Antibody Fv variants against a PepSY domain-containing protein

The target is a PepSY domain-containing protein from Comamonadaceae.

Target sequence: MKTLTASRLATAALLALGACSSAFAHGKVECPEHPKAEWRPHTELQQKLEKEGWVVRRMEKTPTCYEVYAKDPQGKRIEAFFDPKTFERVEER

Starting Fv, numbered sequentially along each chain: VH: QVQLVQSGAEVKKPGASVKVSCKASGYSDNYQFINWVRQAPRQGLEWMGMIAFDFGNTRYAQKFKDRVTMTRDTSTSTVYMELSSLRSEDTAVYYCARVELPDYYGDIREYWGQGTLVTVSS VL: DIVMTQTPLSLSVTPGQPASISCRSSESLLPGIGPNYLYWYLHKPGQPPQLLIYLVSNRYSGVPDRFSGSGSGTDFTLKISRVEAEDVGVYYCMQNFGFIGTFGGGTKVEIK

Computed backbone of the complex, before any changes:
Amino acid sequence: MKTLTASRLATAALLALGACSSAFAHGKVECPEHPKAEWRPHTELQQKLEKEGWVVRRMEKTPTCYEVYAKDPQGKRIEAFFDPKTFERVEER
Amino acid sequence: QVQLVQSGAEVKKPGASVKVSCKASGYSDNYQFINWVRQAPRQGLEWMGMIAFDFGNTRYAQKFKDRVTMTRDTSTSTVYMELSSLRSEDTAVYYCARVELPDYYGDIREYWGQGTLVTVSS
Amino acid sequence: DIVMTQTPLSLSVTPGQPASISCRSSESLLPGIGPNYLYWYLHKPGQPPQLLIYLVSNRYSGVPDRFSGSGSGTDFTLKISRVEAEDVGVYYCMQNFGFIGTFGGGTKVEIK
Repeated sequence: MKTLTASRLATAALLALGACSSAFAHGKVECPEHPKAEWRPHTELQQKLEKEGWVVRRMEKTPTCYEVYAKDPQGKRIEAFFDPKTFERVEER
Repeated sequence: QVQLVQSGAEVKKPGASVKVSCKASGYSDNYQFINWVRQAPRQGLEWMGMIAFDFGNTRYAQKFKDRVTMTRDTSTSTVYMELSSLRSEDTAVYYCARVELPDYYGDIREYWGQGTLVTVSS
Repeated sequence: DIVMTQTPLSLSVTPGQPASISCRSSESLLPGIGPNYLYWYLHKPGQPPQLLIYLVSNRYSGVPDRFSGSGSGTDFTLKISRVEAEDVGVYYCMQNFGFIGTFGGGTKVEIK
């Protein structure tokens, strides 16, 4: 559950402090900011997720994340957000 | 099998707001994205925005982003498009369209509402 | 938002002859995520738009095989190998990269 702490890497402390400063940014997820040159290719993320049993339907970019619409390994429809450098999943809950 | 039924025609004065509803009937276990598209008289099609039905996140065309709000009510299978600060140029037929994402080898499915005429006149 | 430019603005076609409609995007769709999210629609008066082609070249269910789409990057083409009377209407290309859609300006197809 508490993996939100992992998203507070070296830079998280400068940003929205914990539970998102607006607390109710419903439908919005912010990932740690990285220069675009540091974004790993989205195809690497897709391959990683597919090896884990996801069926990726669509992937898009937000200003800070890869946004993924997929079925997880149990077949559940899911919208998930990933750090484009580390590929760590970022939860909105 | 899926039908989209939109709310009825509306007549509004400049400066008012309009909220058009789009209710889906029928079940789908695919992802659903509801787009709003309008056509003013003698004009082309104009995409206004989209809402992801399951999750509520939205995307708006730059032209409308300051005046449009899209919402949904999952309990009634209904999406809403509200356009504020209406002008005569907003007179148009407004369509909702539901796009279901295809599976790996499956079919795309796209369903359209019947359209809602909104007339803005003083 | 990506601007989609269609040419020509109108076509007057003898029945049974081919037609070709071009669509150019203001940005390359190749650097985006996934396939080219490029669609073709036919809009007839009094009806909602009809999807003809999705993801550049796939015909939607029920669309005759005289319709075909091609292209990549910035340049896309819809071809009708033999125009029939029911093909009359306004054709639109549309893209929705990043879930931000834009339509082209439309191409009116008429029978002469």

All structures and binding outcomes here come from computed models of the complex, not from measurements.

1. Heavy F55M + light I33R ranks worse than the starting design, which remains the template. In the template, heavy F55 in CDR-H2 lies against target Y69, I78 and E79, while light I33 in CDR-L1 nestles among target H42, M59, E60, K61 and Y66. The mutant cannot be placed reliably, so its contacts are unknown. Losing a flat ring and putting a charge into a snug site could each be costly, but the pair does not separate them.

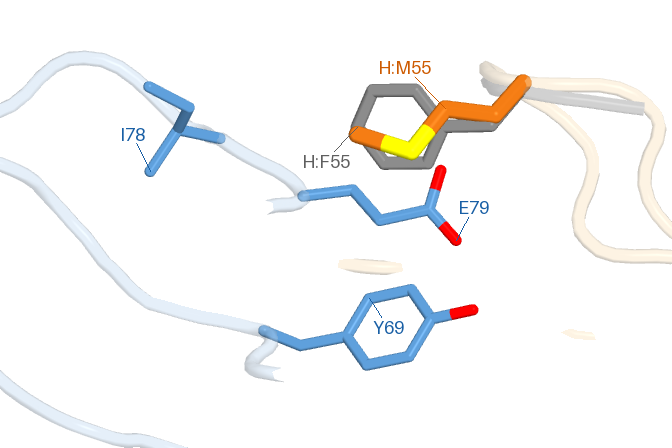
Heavy F55M is overlaid on the template's pose near target Y69, I78 and E79, with the old side chain gray, the new one orange and target residues blue. Each close-up shows one of several predicted models, with close polar atoms joined by dashes; the text follows the consensus of the predictions, so the two can differ.

2. Light G34S leaves predicted binding about unchanged, and the template stays. This CDR-L1 glycine only grazes target H42, so a small polar side chain may have little to disturb. That reading is tentative because the mutant's pose is uncertain.

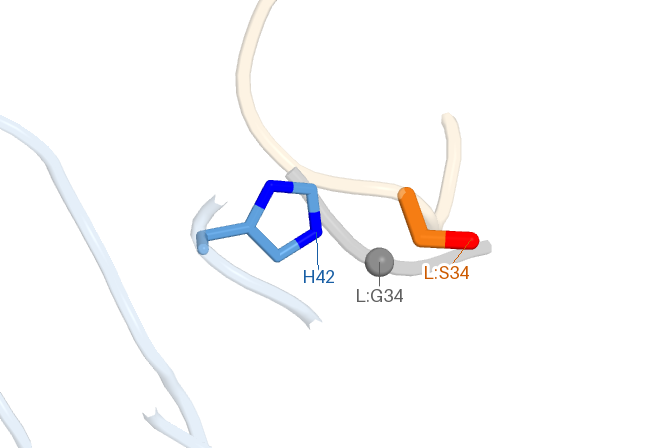
Light G34S is shown with target H42.

3. With heavy Y31F, predicted binding is improved, and the edit enters the template. The CDR-H1 tyrosine rests against target R57, Y69, A70 and R77 and hydrogen bonds to the backbone of target A70 and I78. Phenylalanine gives up those bonds but keeps the same packing partners. The ring seems to be what matters, and the hydroxyl's bonds may not repay the cost of taking it out of water.

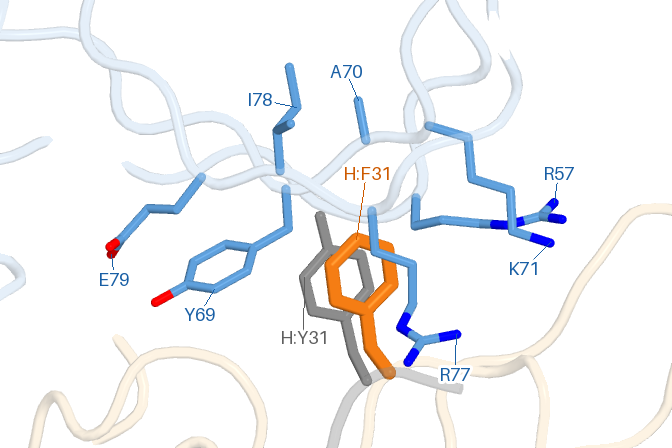
Heavy Y31F is shown among target residues including R57, Y69, A70, R77 and I78.

4. Light I100P comes out far behind in the prediction and is dropped. This CDR-L3 isoleucine has no consistent contact with the target, and the mutant has no dependable pose, so contacts do not explain the loss. Proline restricts the backbone and removes an amide hydrogen, which could distort the loop that presents light N96, G98 and F99 to target R58 and E60.

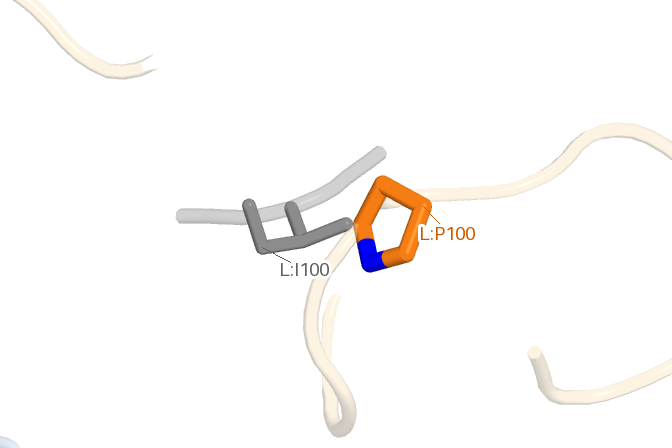
Light I100P is overlaid on the template's pose, with no target residue near enough to draw.

5. Heavy D54L + F55W reduces predicted binding, so neither edit is kept. Heavy D54 in CDR-H2 forms a salt bridge with target R77, whereas leucine makes no lasting contact. Tryptophan at heavy 55 still meets target Y69, I78 and E79, but loses the contact with target R77 that phenylalanine has in this template. A looser hold on that arginine is a plausible cause, and either edit could contribute.

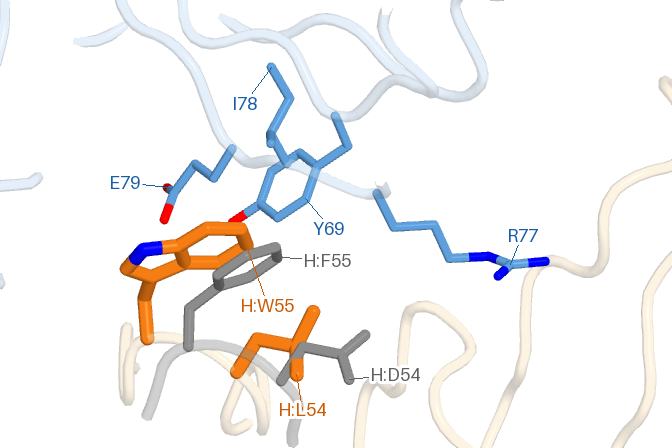
Heavy D54L + F55W is shown with target Y69, R77, I78 and E79.

6. For heavy F31W, predicted binding is weaker, and phenylalanine stays. Tryptophan keeps the contacts with target R57, Y69, A70 and R77 and also reaches I78, so no lost contact accounts for the result. The larger ring may simply fit less comfortably. Touching more of the target does not by itself make a better interface.

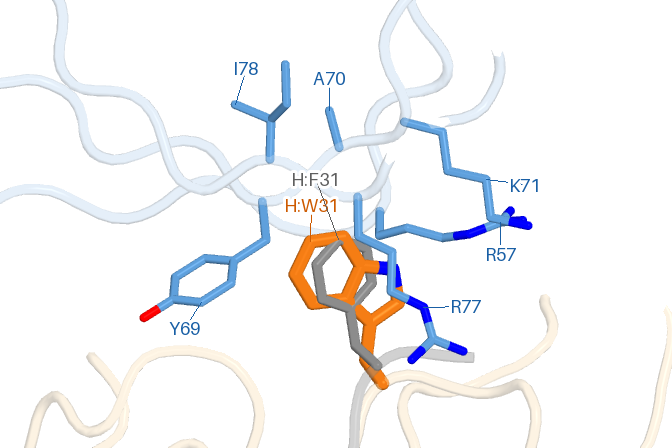
Heavy F31W is shown with target R57, Y69, A70, K71, R77 and I78.

7. Light P31Q is predicted to be harmless but brings no clear gain, and it is not adopted. Proline and glutamine at this CDR-L1 position both just brush target K61. Elsewhere, the backbone hydrogen bond from light G98 to target E60 disappears, which suggests that this bond is not essential.

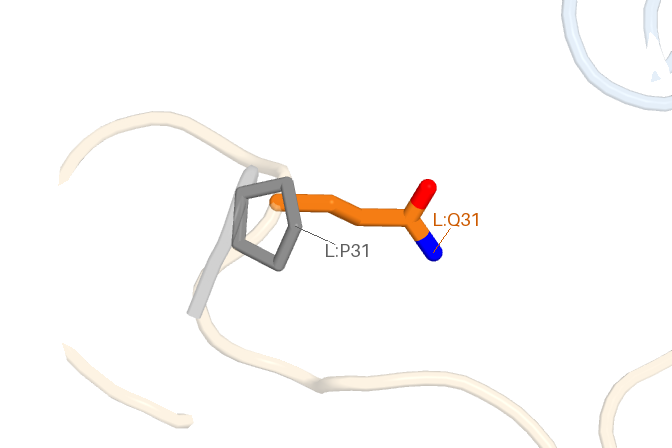
Light P31Q is shown with the old binder overlaid on the new pose and no target residue close enough to draw.

8. Heavy D54Q ranks far worse, so the aspartate remains. Glutamine is longer and neutral and cannot reproduce the salt bridge to target R77, and the mutant settles into no trustworthy pose. This single edit points to a need for the negative charge. The contacts do not explain why mutant 5, which also loses that charge, suffers less.

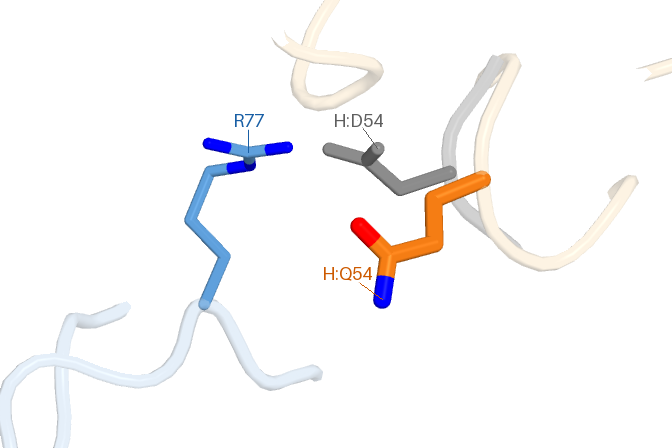
Heavy D54Q is overlaid on the template's pose beside target R77.

9. After heavy N30Q, predicted binding is essentially unchanged, and so the template keeps its asparagine. That CDR-H1 residue skims target R77, and the longer glutamine skims K71 as well without engaging either firmly. Heavy L101 also loses its contact with target R57, at no evident cost.

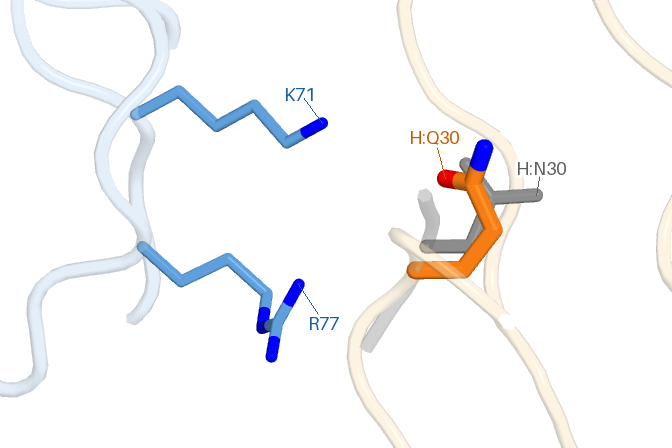
Heavy N30Q is shown with target K71 and R77.

10. Heavy N57R comes out ahead in the prediction and joins heavy Y31F in the template. The CDR-H2 asparagine hydrogen bonds to target Y69 and E79. Arginine instead forms salt bridges with target E79 and E92, hydrogen bonds to the backbone of G27, and lies along G27, E79 and F81. Its reach and positive charge appear to suit this acidic patch, outweighing any cost of heavy L101 slipping off target R57.

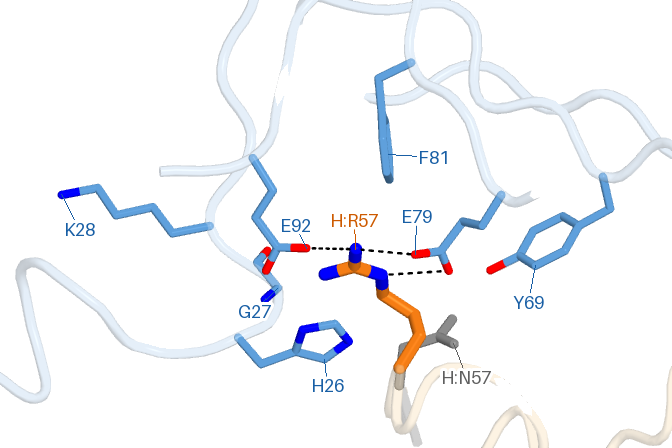
Heavy N57R is shown among target residues including G27, Y69, E79, F81 and E92.

11. Heavy F31D is predicted to be very harmful and is discarded. Aspartate makes salt bridges with target R57 and R77, but of the ring's packing against target R57, Y69, A70 and R77, only that with R77 survives. The pose shifts, heavy D29 loses a backbone hydrogen bond to target K71, and heavy L101 leaves target R58. Even between arginines, charge pairing seems a poor substitute for a ring that fills the site.

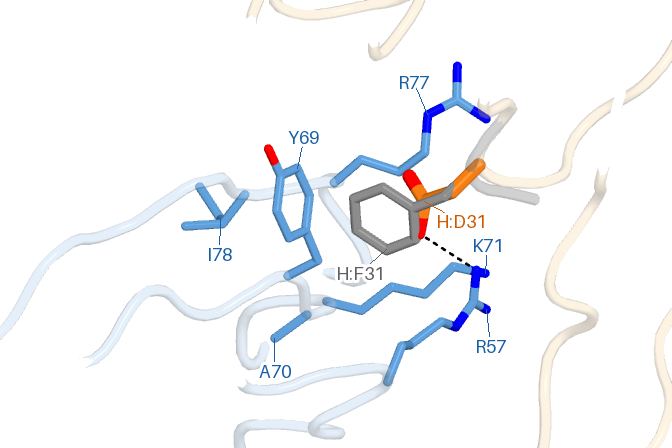
Heavy F31D is shown with target R57, Y69, A70, K71, R77 and I78.

12. Heavy F55M + light N96D makes predicted binding much weaker, and the template stands. Methionine retains target I78 and E79 but loses the ring's contacts with Y69 and R77. In CDR-L3, aspartate keeps the backbone hydrogen bond to target R58 and turns the side-chain hydrogen bond into a salt bridge. The binder also moves, bringing heavy F31 against target I78 and pulling heavy R57 away from target G27. Heavy F55M is a suspect because it also appears in mutant 1, but it is never tested alone.

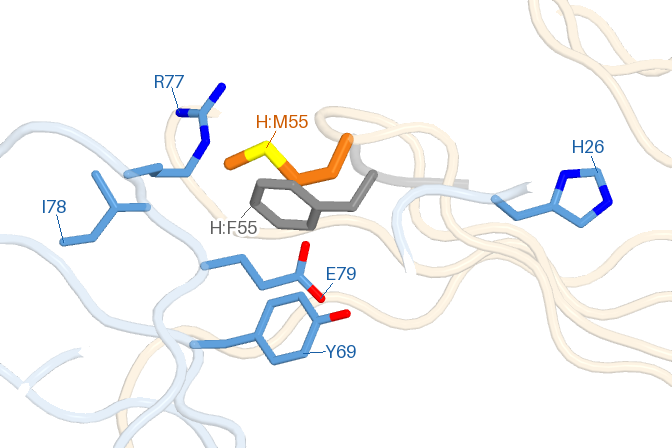
Heavy F55M is shown with target H26, Y69, R77, I78 and E79.

13. Heavy F31V + R57L ranks far worse and is not kept. No reliable pose emerges, so only the old contacts offer an explanation. Valine is probably too short to span target R57, Y69, A70 and R77 as the ring does, and leucine cannot form salt bridges with target E79 and E92. How the loss divides between them is unknown.

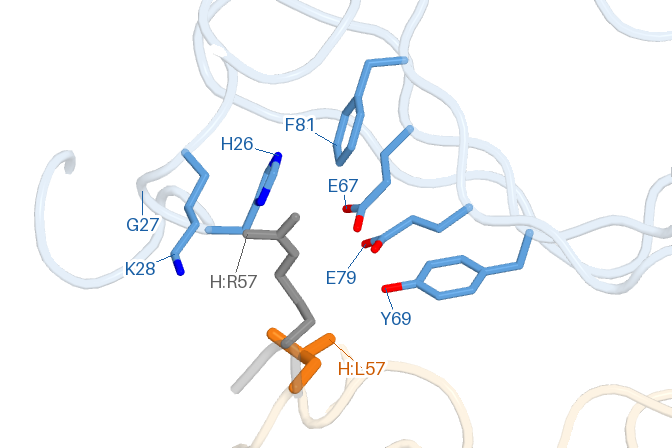
Heavy R57L is shown among target residues including G27, Y69, E79 and F81.

14. Heavy D103G ranks about level with the template and is left out. The CDR-H3 aspartate has only a glancing contact with target R57, while glycine hydrogen bonds to it through the backbone. Heavy F31 gains contact with target I78, heavy Y105 reaches target V56, and heavy L101 switches from target R58 to R57. Heavy R57, however, no longer lies against target G27. These gains and losses apparently cancel.

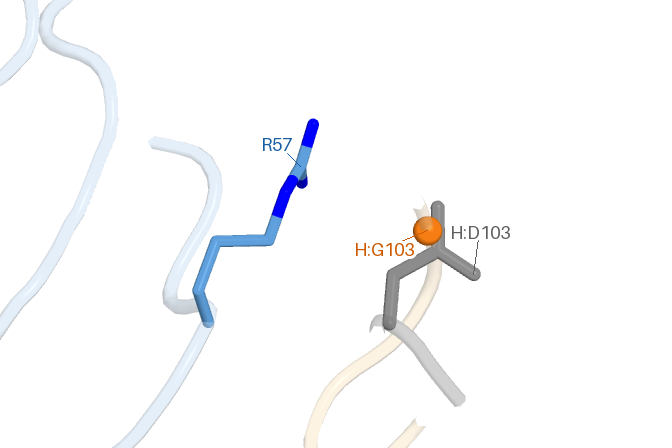
Heavy D103G is shown with target R57.

15. With heavy D29M + R57A, predicted binding is sharply reduced, and both edits are dropped. In the template, heavy D29 in CDR-H1 holds target K71 and R77 through salt bridges and backbone hydrogen bonds, while heavy R57 pairs with target E79 and E92. The mutant's placement is uncertain, but neither new side chain is charged. Lost charge pairing is a likely cause, though it cannot be assigned to one edit.

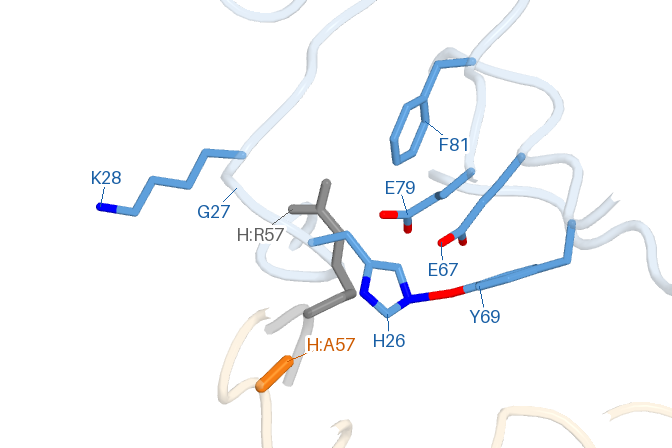
Heavy R57A is shown among target residues including G27, Y69, E79 and F81.

16. Heavy P102L + light F97T gives stronger predicted binding and becomes the template. Neither position makes much contact: heavy 102 grazes target R57 before and after, and light 97 goes from brushing target R58 and E60 to brushing only E60. The clearer changes are nearby in CDR-H3, where heavy L101 moves from target R58 to R57, the backbone of heavy D103 bonds to target R57, and heavy Y105 settles against target V56. Removing proline may let the loop seat better, but neither edit is isolated, and a similar rearrangement brings no gain in mutant 14.

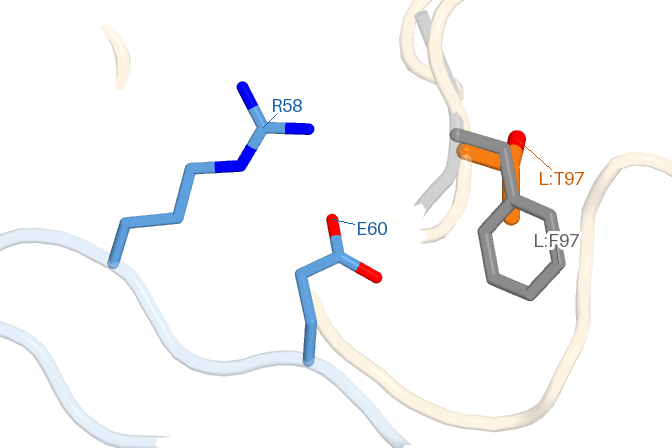
Light F97T is shown with target R58 and E60.

The best design overall carries heavy Y31F + N57R + P102L and light F97T. It ranks far better than the start, and its predicted interface is moderately confident.

Final Fv: VH: QVQLVQSGAEVKKPGASVKVSCKASGYSDNFQFINWVRQAPRQGLEWMGMIAFDFGRTRYAQKFKDRVTMTRDTSTSTVYMELSSLRSEDTAVYYCARVELLDYYGDIREYWGQGTLVTVSS VL: DIVMTQTPLSLSVTPGQPASISCRSSESLLPGIGPNYLYWYLHKPGQPPQLLIYLVSNRYSGVPDRFSGSGSGTDFTLKISRVEAEDVGVYYCMQNTGFIGTFGGGTKVEIK

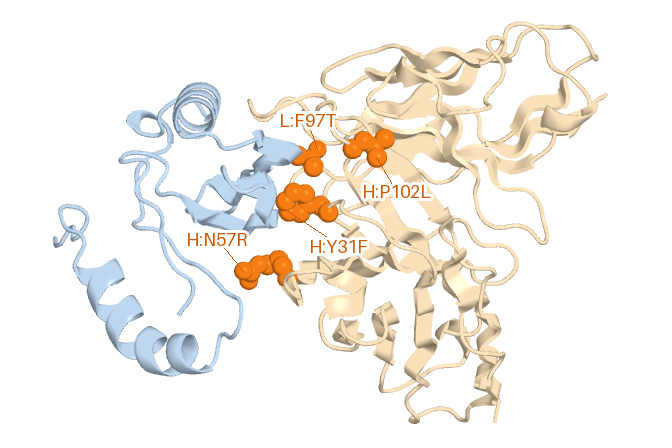
The whole final complex is shown with the target pale blue, the binder pale orange and the side chains that differ from the start as orange spheres.

The predictions favor aromatic packing on the target strands around Y69, R77 and I78. Heavy 31 does best with phenylalanine, ahead of tyrosine and tryptophan and far ahead of aspartate. Phenylalanine also looks preferable at heavy 55, although that evidence comes only from paired edits. Around these rings, the models favor complementary charges: aspartate at heavy 54 for target R77, arginine at heavy 57 for target E79 and E92, and, less certainly, aspartate at heavy 29.

The rest of the modelled interface is less directly tested. Heavy F33 meets target Y69, heavy R59 pairs with target E67, and heavy L101, D103 and Y105 cover target V56 to R58. Light Y37, N96 and F99 gather around target R58, while light I33 supplies a nonpolar side chain beside target M59 and Y66.

The predictions argue against proline at light 100, against neutralizing the charged anchors, and against trading a well-fitted ring for a salt bridge. The single edits tried at the fringe (heavy 30 and 103, light 31 and 34) make little difference to predicted binding.